Stepwise redesign of a minibinder against a DUF4390 domain-containing protein

Target, a DUF4390 domain-containing protein from Gammaproteobacteria: MRTQADIRLASQTGSNQCPSLKHPAGGVYFIYFLLLCSTFTLSPEAFAEEKGIMIVRVSDYQQDNTLLLDSESLFHLPEQVKQAIHHEIPLNFKTEIRLLEETRWMGMTFQRTRFDLEYYTRLYAYGVNHHYVLYNTRNNKVQTFETLESALQTLGTLRAFPIAHLAELHPEQRYTLEMKISLDRWKLPAPLIIESFMDPDWHLESDWFESIIETPKSWQ
Starting binder, a minibinder of 67 residues: QEPDLSGMSKEELVRYLLEQRNPGLSDAEYQELVEKFLEQFPDASEEQMREAAKEYIEYRRRERNRQ

Folding the sequences together gives this model.
């Protein structure tokens, strides 16, 4: 969908700033001006859906005295980025996970970081049939996929990710999980580093997702 | 035609690459882009930027020789 819009924009001369090359009578110009102002004030719907990476949910639970994390994220890669993958350019996605402890003292609130982890997952394609590979640098796990969609779905899924041993946490303390996923543009091949700086299609970055720990009695 | 990269600072190397990618801007516009680039890539070193510029020049040479 975005690729078709980009193709139409690329094939048009004068871009979007050419509202009319032929100007009929003066009354028609005023009508065109009003229509242009109306359309120009409309919010472009594409901005809300062009983040590229969105963390949809993050949840915590305990098992075997360990605080665990599950998460789901959505990936929407622009066509230019997909084509780079198909030309054997690897993408490195950085996942950052933090556990913050909130302490109240004499009516003041402050936080300290109890757990701060980042790791990379490398996504690349190989072969004439475009098999896709996810390589997780934290545990050296390799997974292969027949479609980019299934690779991205797996990239966006964490299951039973260990955060902390429960003995290291205190009951009656508030904890917040924070999570972010982004494309590391510095790890692109050198010709693409400058392109990735200039072209927002390469700015693939989620917001920080925050989640309050939902099971404090689980500090047994 | 190709500049001597060995004498260029990190900022000059970044500017060189920006000029190759997006020519025709003013000095003030390039200075702003260099500052934004260095802000987005704080770990970039002069040596790394020099290596990136060498790789870009070689990529452009290969692209020109193909067609």
């Amino acid at each position: 969908m975005r690729t078709q819009a980009d193709i139409r924009l690329a094939s048009q001369t004068g871009s979007n700033q050419c509202p009319s090359l032929k100007h009929p009578a003066g009354g028609v110009y005023f009508i065109y001006f009003l229509l242009l102002c109306s359309t120009f004030t409309l919010s472009p719907e594409a901005f809300a859906e062009e983040k590229g990476i969105m963390i949809v949910r993050v949840s915590d639970y305990q098992q075997d005295n360990t605080l665990l994390l599950d998460s789901e994220s959505l990936f929407h890669l622009p066509e230019q980025v997909k084509q780079a993958i198909h030309h054997e350019i690897p993408l490195n996605f950085k996942t950052e996970i933090r556990l913050l402890e909130e302490t109240r003292w004499m009516g003041m609130t402050f936080q300290r970081t109890r757990f701060d982890l980042e790791y990379y997952t490398r996504l690349y394609a190989y072969g004439v049939n475009h098999h896709y590979v996810l390589y997780n640098t934290r545990n050296n796990k390799v997974q292969t996929f027949e479609t980019l969609e299934s690779a991205l779905q797996t990239l966006g899924t964490l299951r039973a990710f260990p955060i902390a041993h429960l003995a290291e946490l205190h009951p009656e303390q508030r904890y917040t999980l924070e999570m972010k996923i982004s494309l590391d543009r510095w790890k692109l091949p050198a010709p693409l580093i400058i392109e990735s700086f200039m072209d927002p299609d390469w700015h693939l970055e989620s917001d920080w997702f925050e989640s309050i720990i939902e099971t404090p009695k689980s500090w047994q | 035609q190709e500049p001597d990269l060995s004498g260029m600072s990190k900022e000059e190397l970044v500017r060189y690459l920006l000029e190759q990618r997006n020519p025709g801007l003013s000095d003030a516009e390039y200075q702003e882009l260099v500052e934004k680039f260095l802000e987005q890539f704080p770990d970039a070193s002069e040596e790394q930027m020099r290596e990136a510029a060498k790789e870009y020049i070689e990529y452009r040479r290969r692209e020109r020789n193909r067609q």

The site on the target is mostly helical and largely hydrophobic. W186, A190, P191, I193, I194, F197 and M198 supply greasy surface, R185 and E195 supply opposite charges, and D184 sits in an adjoining loop. In the starting binder, helix 1 brings L17, L18 and R21 to I194 and its neighbours, with R21 also forming a salt bridge to target E195. Helix 2 brings L33, K36, F37 and Q40 to F197, and Q40 hydrogen-bonds to R185. The loop residues F41 and A44 meet W186, as do Q48 and M49 of helix 3, while E55 touches A190 and both Y56 and Y59 touch P191. All structures and outcomes here are computed; none has been measured. The starting binder is the first running best, and each design below is built from the running best of its moment.

1. Design 1 makes three swaps: K36->R, F41->M and Y59->D. Should they be adopted, the target is predicted to be held far more weakly, so the starting binder remains the running best. Before the change, K36 touches F197, F41 spans R185, W186 and F197, and Y59 meets P191. The model finds no dependable placement for the new side chains. One likely factor is that aspartate puts a charge where an aromatic ring met proline, but the three swaps are not separated.

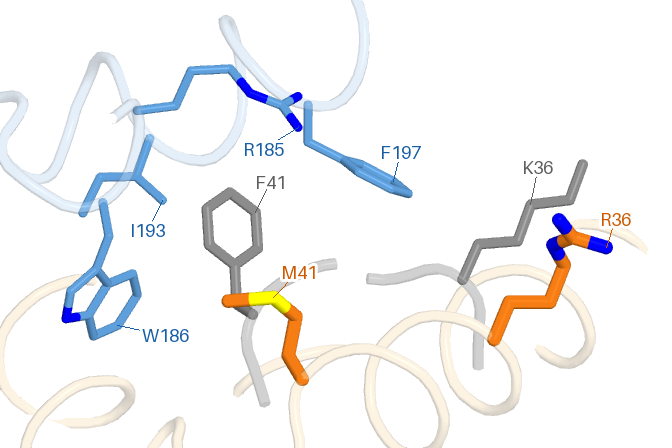
Close-up of F41->M and K36->R, the variant laid onto the earlier pose, with target residues R185, W186, I193 and F197; the old side chain is gray, the new one orange and the target blue. Each close-up shows one of several predicted models, with close polar atoms joined by dashes; a bond that most other predictions lack is treated as absent in the text.

2. Design 2 combines L17->Y, L33->D and Y59->Q. Under these swaps, predicted affinity for the target goes down by a large margin, and the running best stands. L17 had rested against I194, L33 against F197 and M198, and Y59 against P191; none of the replacements is placed reliably. A negative charge at position 33, beside two hydrophobic target residues, probably contributes, though its share cannot be isolated.

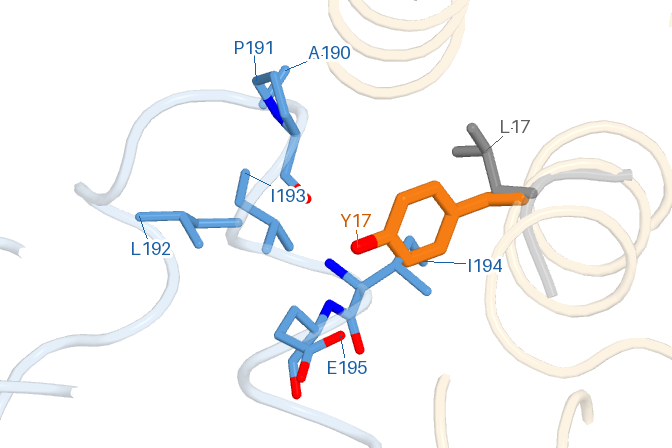
Close-up of L17->Y, the variant laid onto the earlier pose, with target residues including I193, I194 and E195.

3. Design 3 brings F37->M, Q40->E and Q48->L. Re: these swaps on this binder, it is predicted to bind the target more loosely, and the running best is kept. F37 had covered I193, I194 and F197, Q40 had hydrogen-bonded to R185 while touching F197, and Q48 had met W186. The modelled pose is too uncertain to show what replaces them. The contacts do not explain the loss: a glutamate near R185 would not be expected to hurt on charge alone.

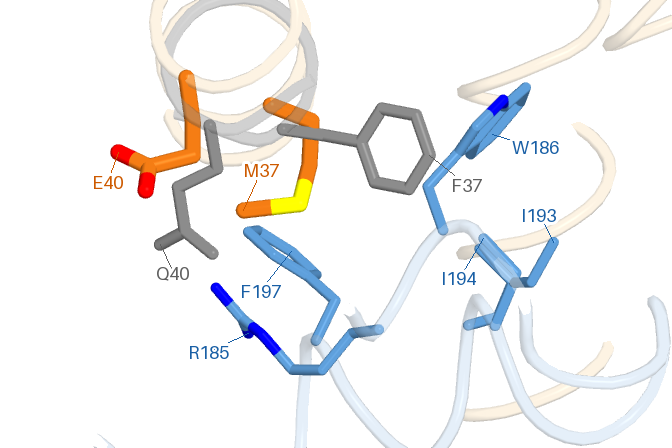
Close-up of F37->M and Q40->E, the variant laid onto the earlier pose, with target residues R185, W186, I193, I194 and F197.

4. Design 4 carries A44->E, E55->Q and Y59->E. Should they be adopted, the target is predicted to be held more weakly, and the starting binder is still the running best. A44 had touched W186, E55 had touched A190 and Y59 had touched P191, but the variant's own contacts cannot be read with confidence. Two new acidic groups, next to a tryptophan and a proline, may be poorly suited to this greasy surface; which swap matters most is unknown.

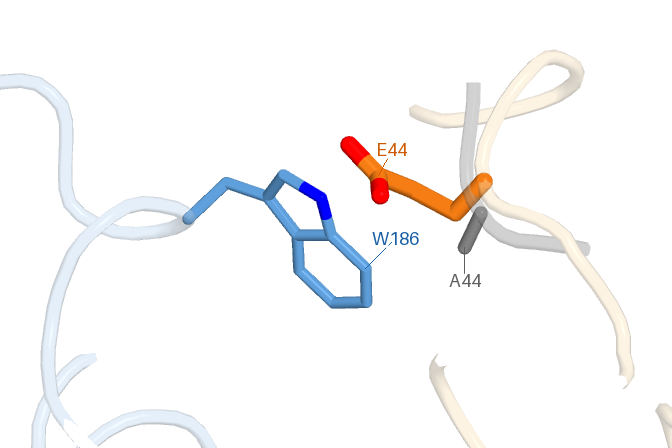
Close-up of A44->E, the variant laid onto the earlier pose, with target residue W186.

5. Design 5 makes one swap in helix 3, A52->V. Under it, predicted affinity for the target goes up by a large margin, and V52 is carried forward in the new running best. A52 had only grazed A190; V52 lies against both A190 and W186. Elsewhere, L18 lets go of I194 and L33 of M198, so the gain comes despite some lost contact. The larger hydrophobic side chain plausibly fills space that alanine left thinly covered.

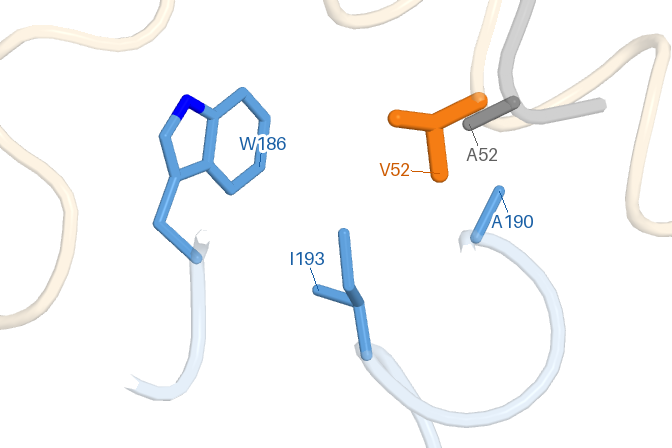
Close-up of A52->V, with target residues W186, A190 and I193.

6. Design 6 changes Y16->V in helix 1. Re: this swap on this binder, it is predicted to bind the target just like the running best, which is retained. Neither side chain has a lasting contact with the target. Small shifts appear elsewhere, as F37 reaches W186, V52 reaches I193 and N22 loses M198. With position 16 away from the contacts, a neutral result is unsurprising.

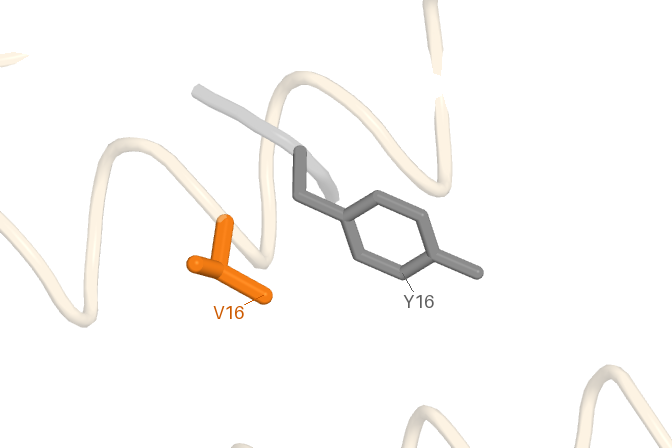
Close-up of Y16->V, with no target residue near enough to be drawn.

7. Design 7 tries V52->T. Should it be adopted, the target is predicted to be held more weakly, so V52 stays in the running best. T52 keeps the contact with A190 but gives up the one with W186. Threonine is close to valine in size but carries a polar hydroxyl, which suggests that this spot rewards a hydrophobic surface as well as bulk.

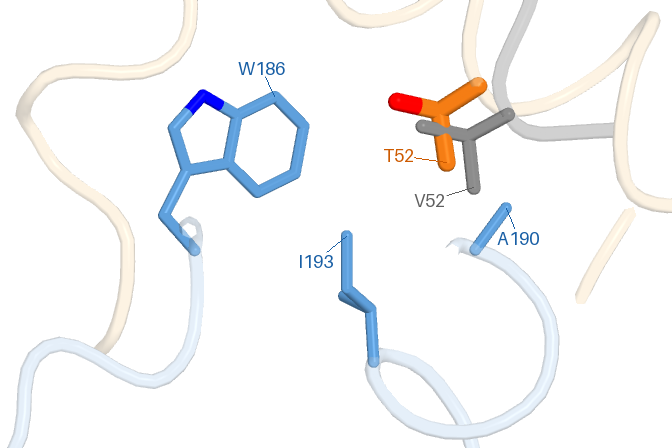
Close-up of V52->T, with target residues W186, A190 and I193.

8. Design 8 isolates K36->R in helix 2. Under this swap, predicted affinity for the target holds steady, and the running best does not change. Lysine and arginine both lie against F197. They share a positive charge and a long side chain, which probably explains why they are interchangeable here.

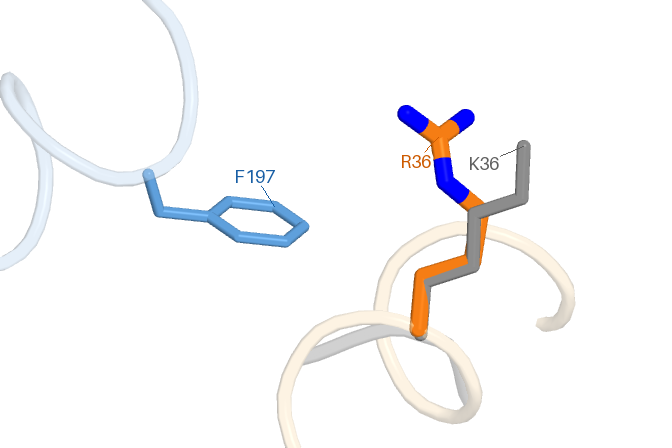
Close-up of K36->R, with target residue F197.

9. Design 9 joins L33->P, E55->Y and Y59->F. Re: these swaps on this binder, it is predicted to bind the target far more loosely, and the running best holds its place. P33 makes only marginal contact with F197, where L33 had sat firmly. Y55 still touches A190 and F59 still touches P191, so the visible loss is at position 33. Proline also fits poorly inside a helix, a likely but unisolated cause.

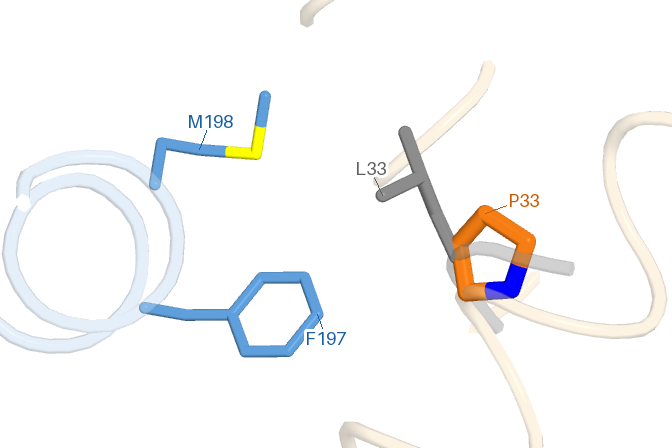
Close-up of L33->P, with target residues F197 and M198.

10. Design 10 brings L18->E, N22->V and F37->Y. Should they be adopted, the target is predicted to be held far more weakly, and the running best is unchanged. L18 had touched F197, N22 had touched M198, and F37 had covered I194 and F197. No trustworthy arrangement emerges for the new residues. Glutamate in place of leucine beside F197 is a plausible source of trouble, but the other two swaps may share in it.

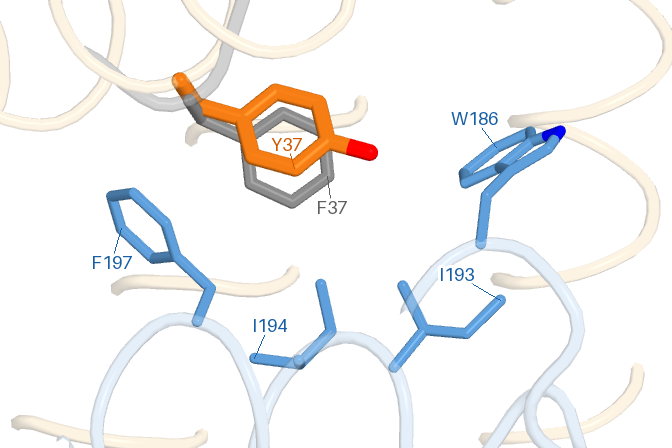
Close-up of F37->Y, the variant laid onto the earlier pose, with target residues W186, I193, I194 and F197.

11. Design 11 combines R21->Y, E32->A and D43->Q. Under these swaps, predicted affinity for the target goes up, and all three join V52 in the new running best. R21 had touched I194 and bridged to E195. Y21 gives up that salt bridge but lies against I194, E195 and M198. Q43 gains contact with W186, where D43 had none, and position 32 meets nothing before or after. L33 regains M198 while N22 loses it. Broader contact from the tyrosine ring may help, though the gain belongs to the set.

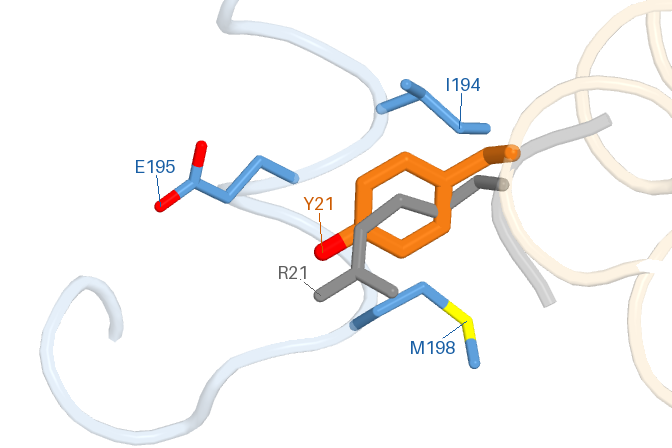
Close-up of R21->Y, with target residues I194, E195 and M198.

12. Design 12 changes S9->N, in a loop. Re: this swap on this binder, it is predicted to bind the target just like the running best, so S9 stays. Neither residue keeps a contact with the target. Both are small, polar and uncharged, which fits the lack of effect.

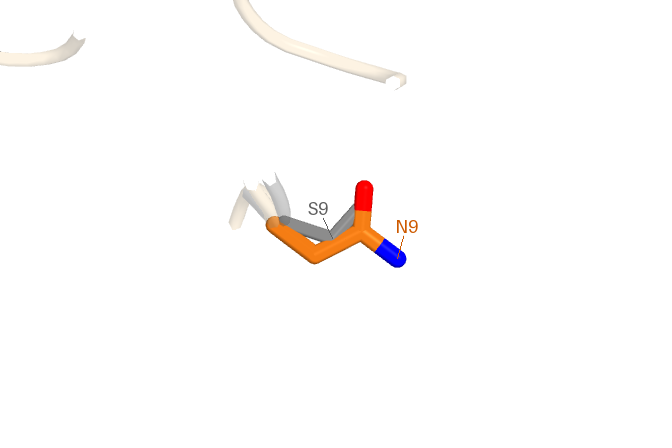
Close-up of S9->N, the old binder laid onto the new pose, with no target residue near enough to be drawn.

13. Design 13 takes S9->N together with K36->R and R60->K. Should they be adopted, the target is predicted to be held about equally tightly, and the running best remains. R36 touches F197 as K36 did, while positions 9 and 60 stay clear of the target. Both swaps between lysine and arginine preserve charge, consistent with the level result.

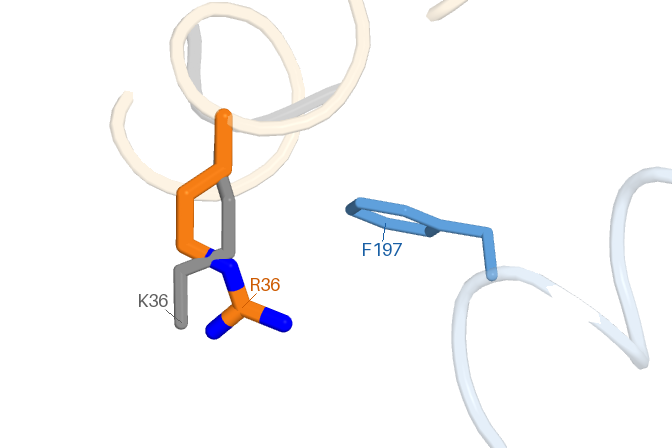
Close-up of K36->R, with target residue F197.

14. Design 14 trims L17->A in helix 1. Under this swap, predicted affinity for the target holds steady, and L17 is kept. A17 still touches I194. Around it, L18 gains M198, V52 gains I194 and E55 gains P191, while F37 loses I193 and M49 loses W186. The smaller side chain is still hydrophobic, and these exchanges may roughly cancel.

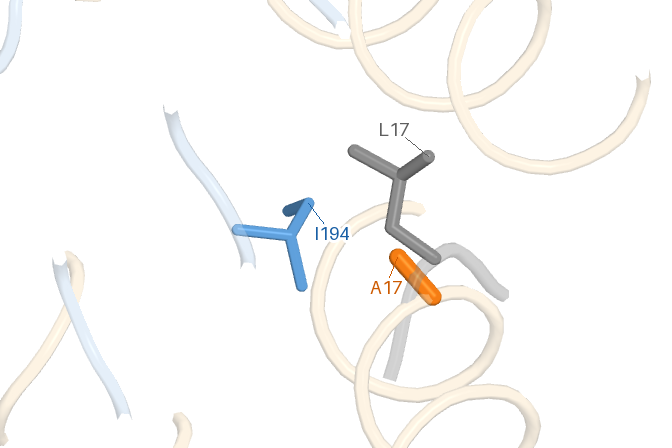
Close-up of L17->A, with target residue I194.

15. Design 15 makes K36->R alone, now beside Y21, A32 and Q43. Re: this swap on this binder, it is predicted to bind the target just like the running best, which keeps K36. The contact with F197 survives again, as expected when charge is conserved.

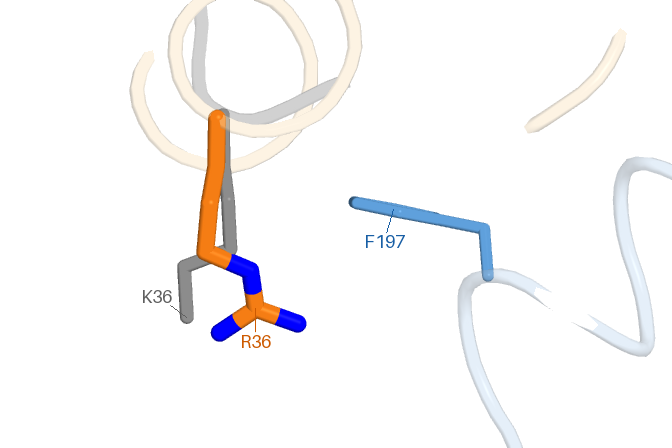
Close-up of K36->R, with target residue F197.

16. Design 16 carries A44->I, Y56->W and Y59->N. Should they be adopted, the target is predicted to be held far more weakly, and the running best stays put. A44 had touched W186, Y56 had touched P191 and I194, and Y59 had touched P191. The new positions are not resolved with confidence. Added bulk at 44 and 56 may fit badly, and asparagine removes an aromatic ring, but nothing here separates these effects.

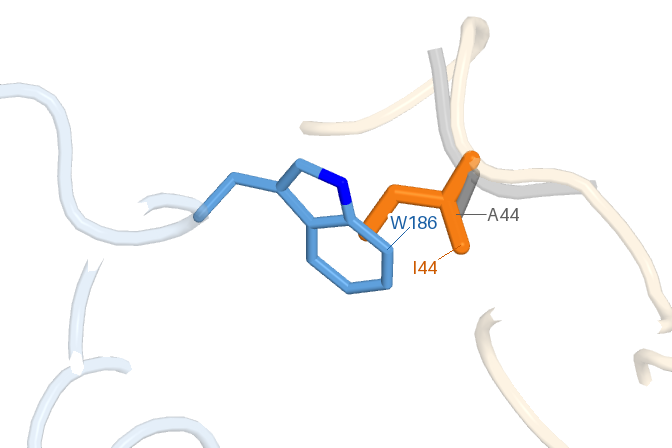
Close-up of A44->I, the variant laid onto the earlier pose, with target residue W186.

17. Design 17 makes three milder-looking swaps: L17->F, L33->I and F41->Y. Under them, predicted affinity for the target goes down by a large margin, and none is carried forward. L17 had met I194, L33 had met F197 and M198, and F41 had spanned R185, W186 and F197. The variant's pose is unreliable, and the old contacts do not say which swap is responsible. No charge is introduced, so size or shape is the likelier issue.

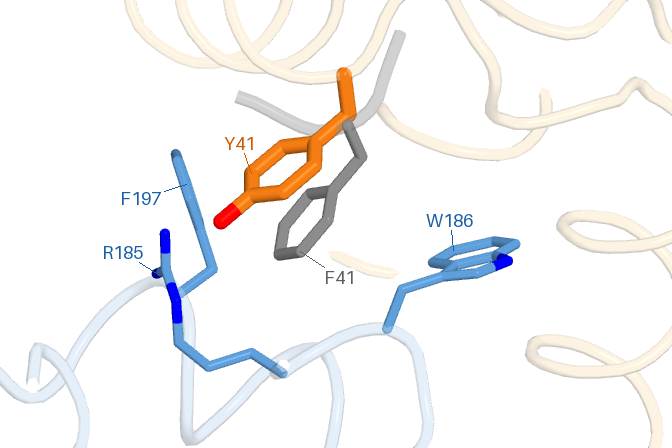
Close-up of F41->Y, the variant laid onto the earlier pose, with target residues R185, W186 and F197.

18. Design 18 brings Y21->R, Q43->D and E55->M. Re: these swaps on this binder, it is predicted to bind the target more loosely, and the running best is unchanged. R21 recovers the salt bridge to E195 and still touches I194 and M198, but D43 loses W186. M55 keeps A190. N22 gains M198, while L33 loses it and F37 loses I193. The restored charge pair apparently does not offset the other changes, though E55->M clouds the comparison.

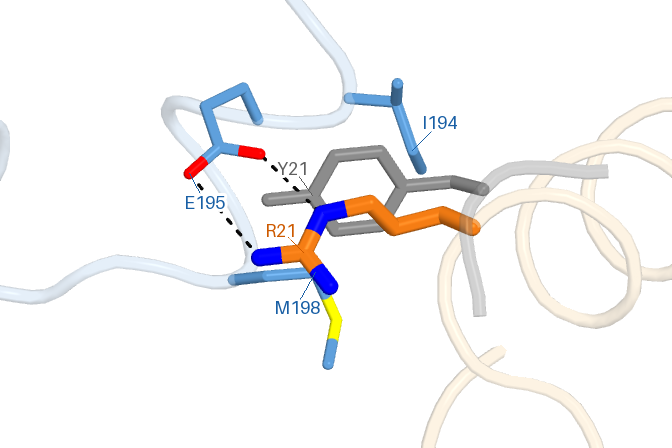
Close-up of Y21->R, with target residues I194, E195 and M198.

The overall best is design 11, which differs from the starting binder by R21->Y, E32->A, D43->Q and A52->V. It is predicted to bind far more tightly than the start, through a confidently modelled interface.

Final binder: QEPDLSGMSKEELVRYLLEQYNPGLSDAEYQALVEKFLEQFPQASEEQMREVAKEYIEYRRRERNRQ

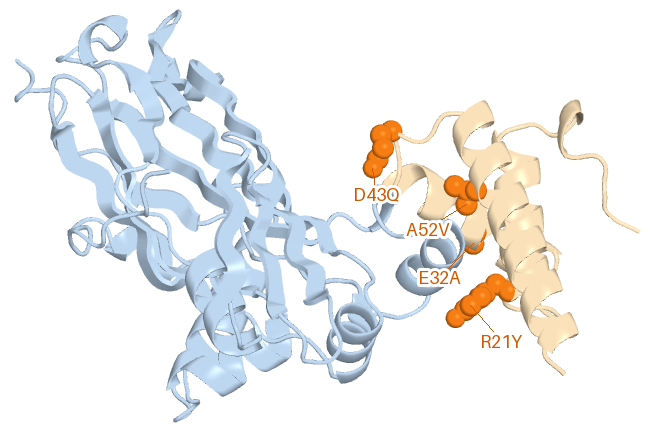
The whole final complex, with the target pale blue, the binder pale orange and the side chains that differ from the start shown as orange spheres.

What this target wants from a binder, as far as the predictions go, is a mostly hydrophobic face that follows W186, A190, P191, I194, F197 and M198. The clearest lesson is at position 52, where single swaps favor valine over both alanine and threonine: a compact, fully hydrophobic side chain that reaches W186 as well as A190.

The predictions also favor Y21 and Q43 as part of a set with A32. Their separate contributions are unknown, and the salt bridge from R21 to E195 does not appear essential. At position 36, lysine and arginine serve equally well against F197. At position 17, leucine and alanine are level, while the larger tyrosine and phenylalanine appear only in weaker combinations.

L18, L33, F37, F41, A44, Y56 and Y59 are best kept. Every replacement tried at these positions came in a group predicted to bind more weakly, so the case for each is suggestive rather than proven. The same caution covers Q40, Q48 and E55. Positions 9 and 16 lie off the interface and tolerate the swaps tried.

The things to avoid are acidic side chains against the greasy surface, as at positions 18, 33, 44 and 59, and proline within helix 2. Both warnings rest on combined swaps, and would be firmer if each were tested alone.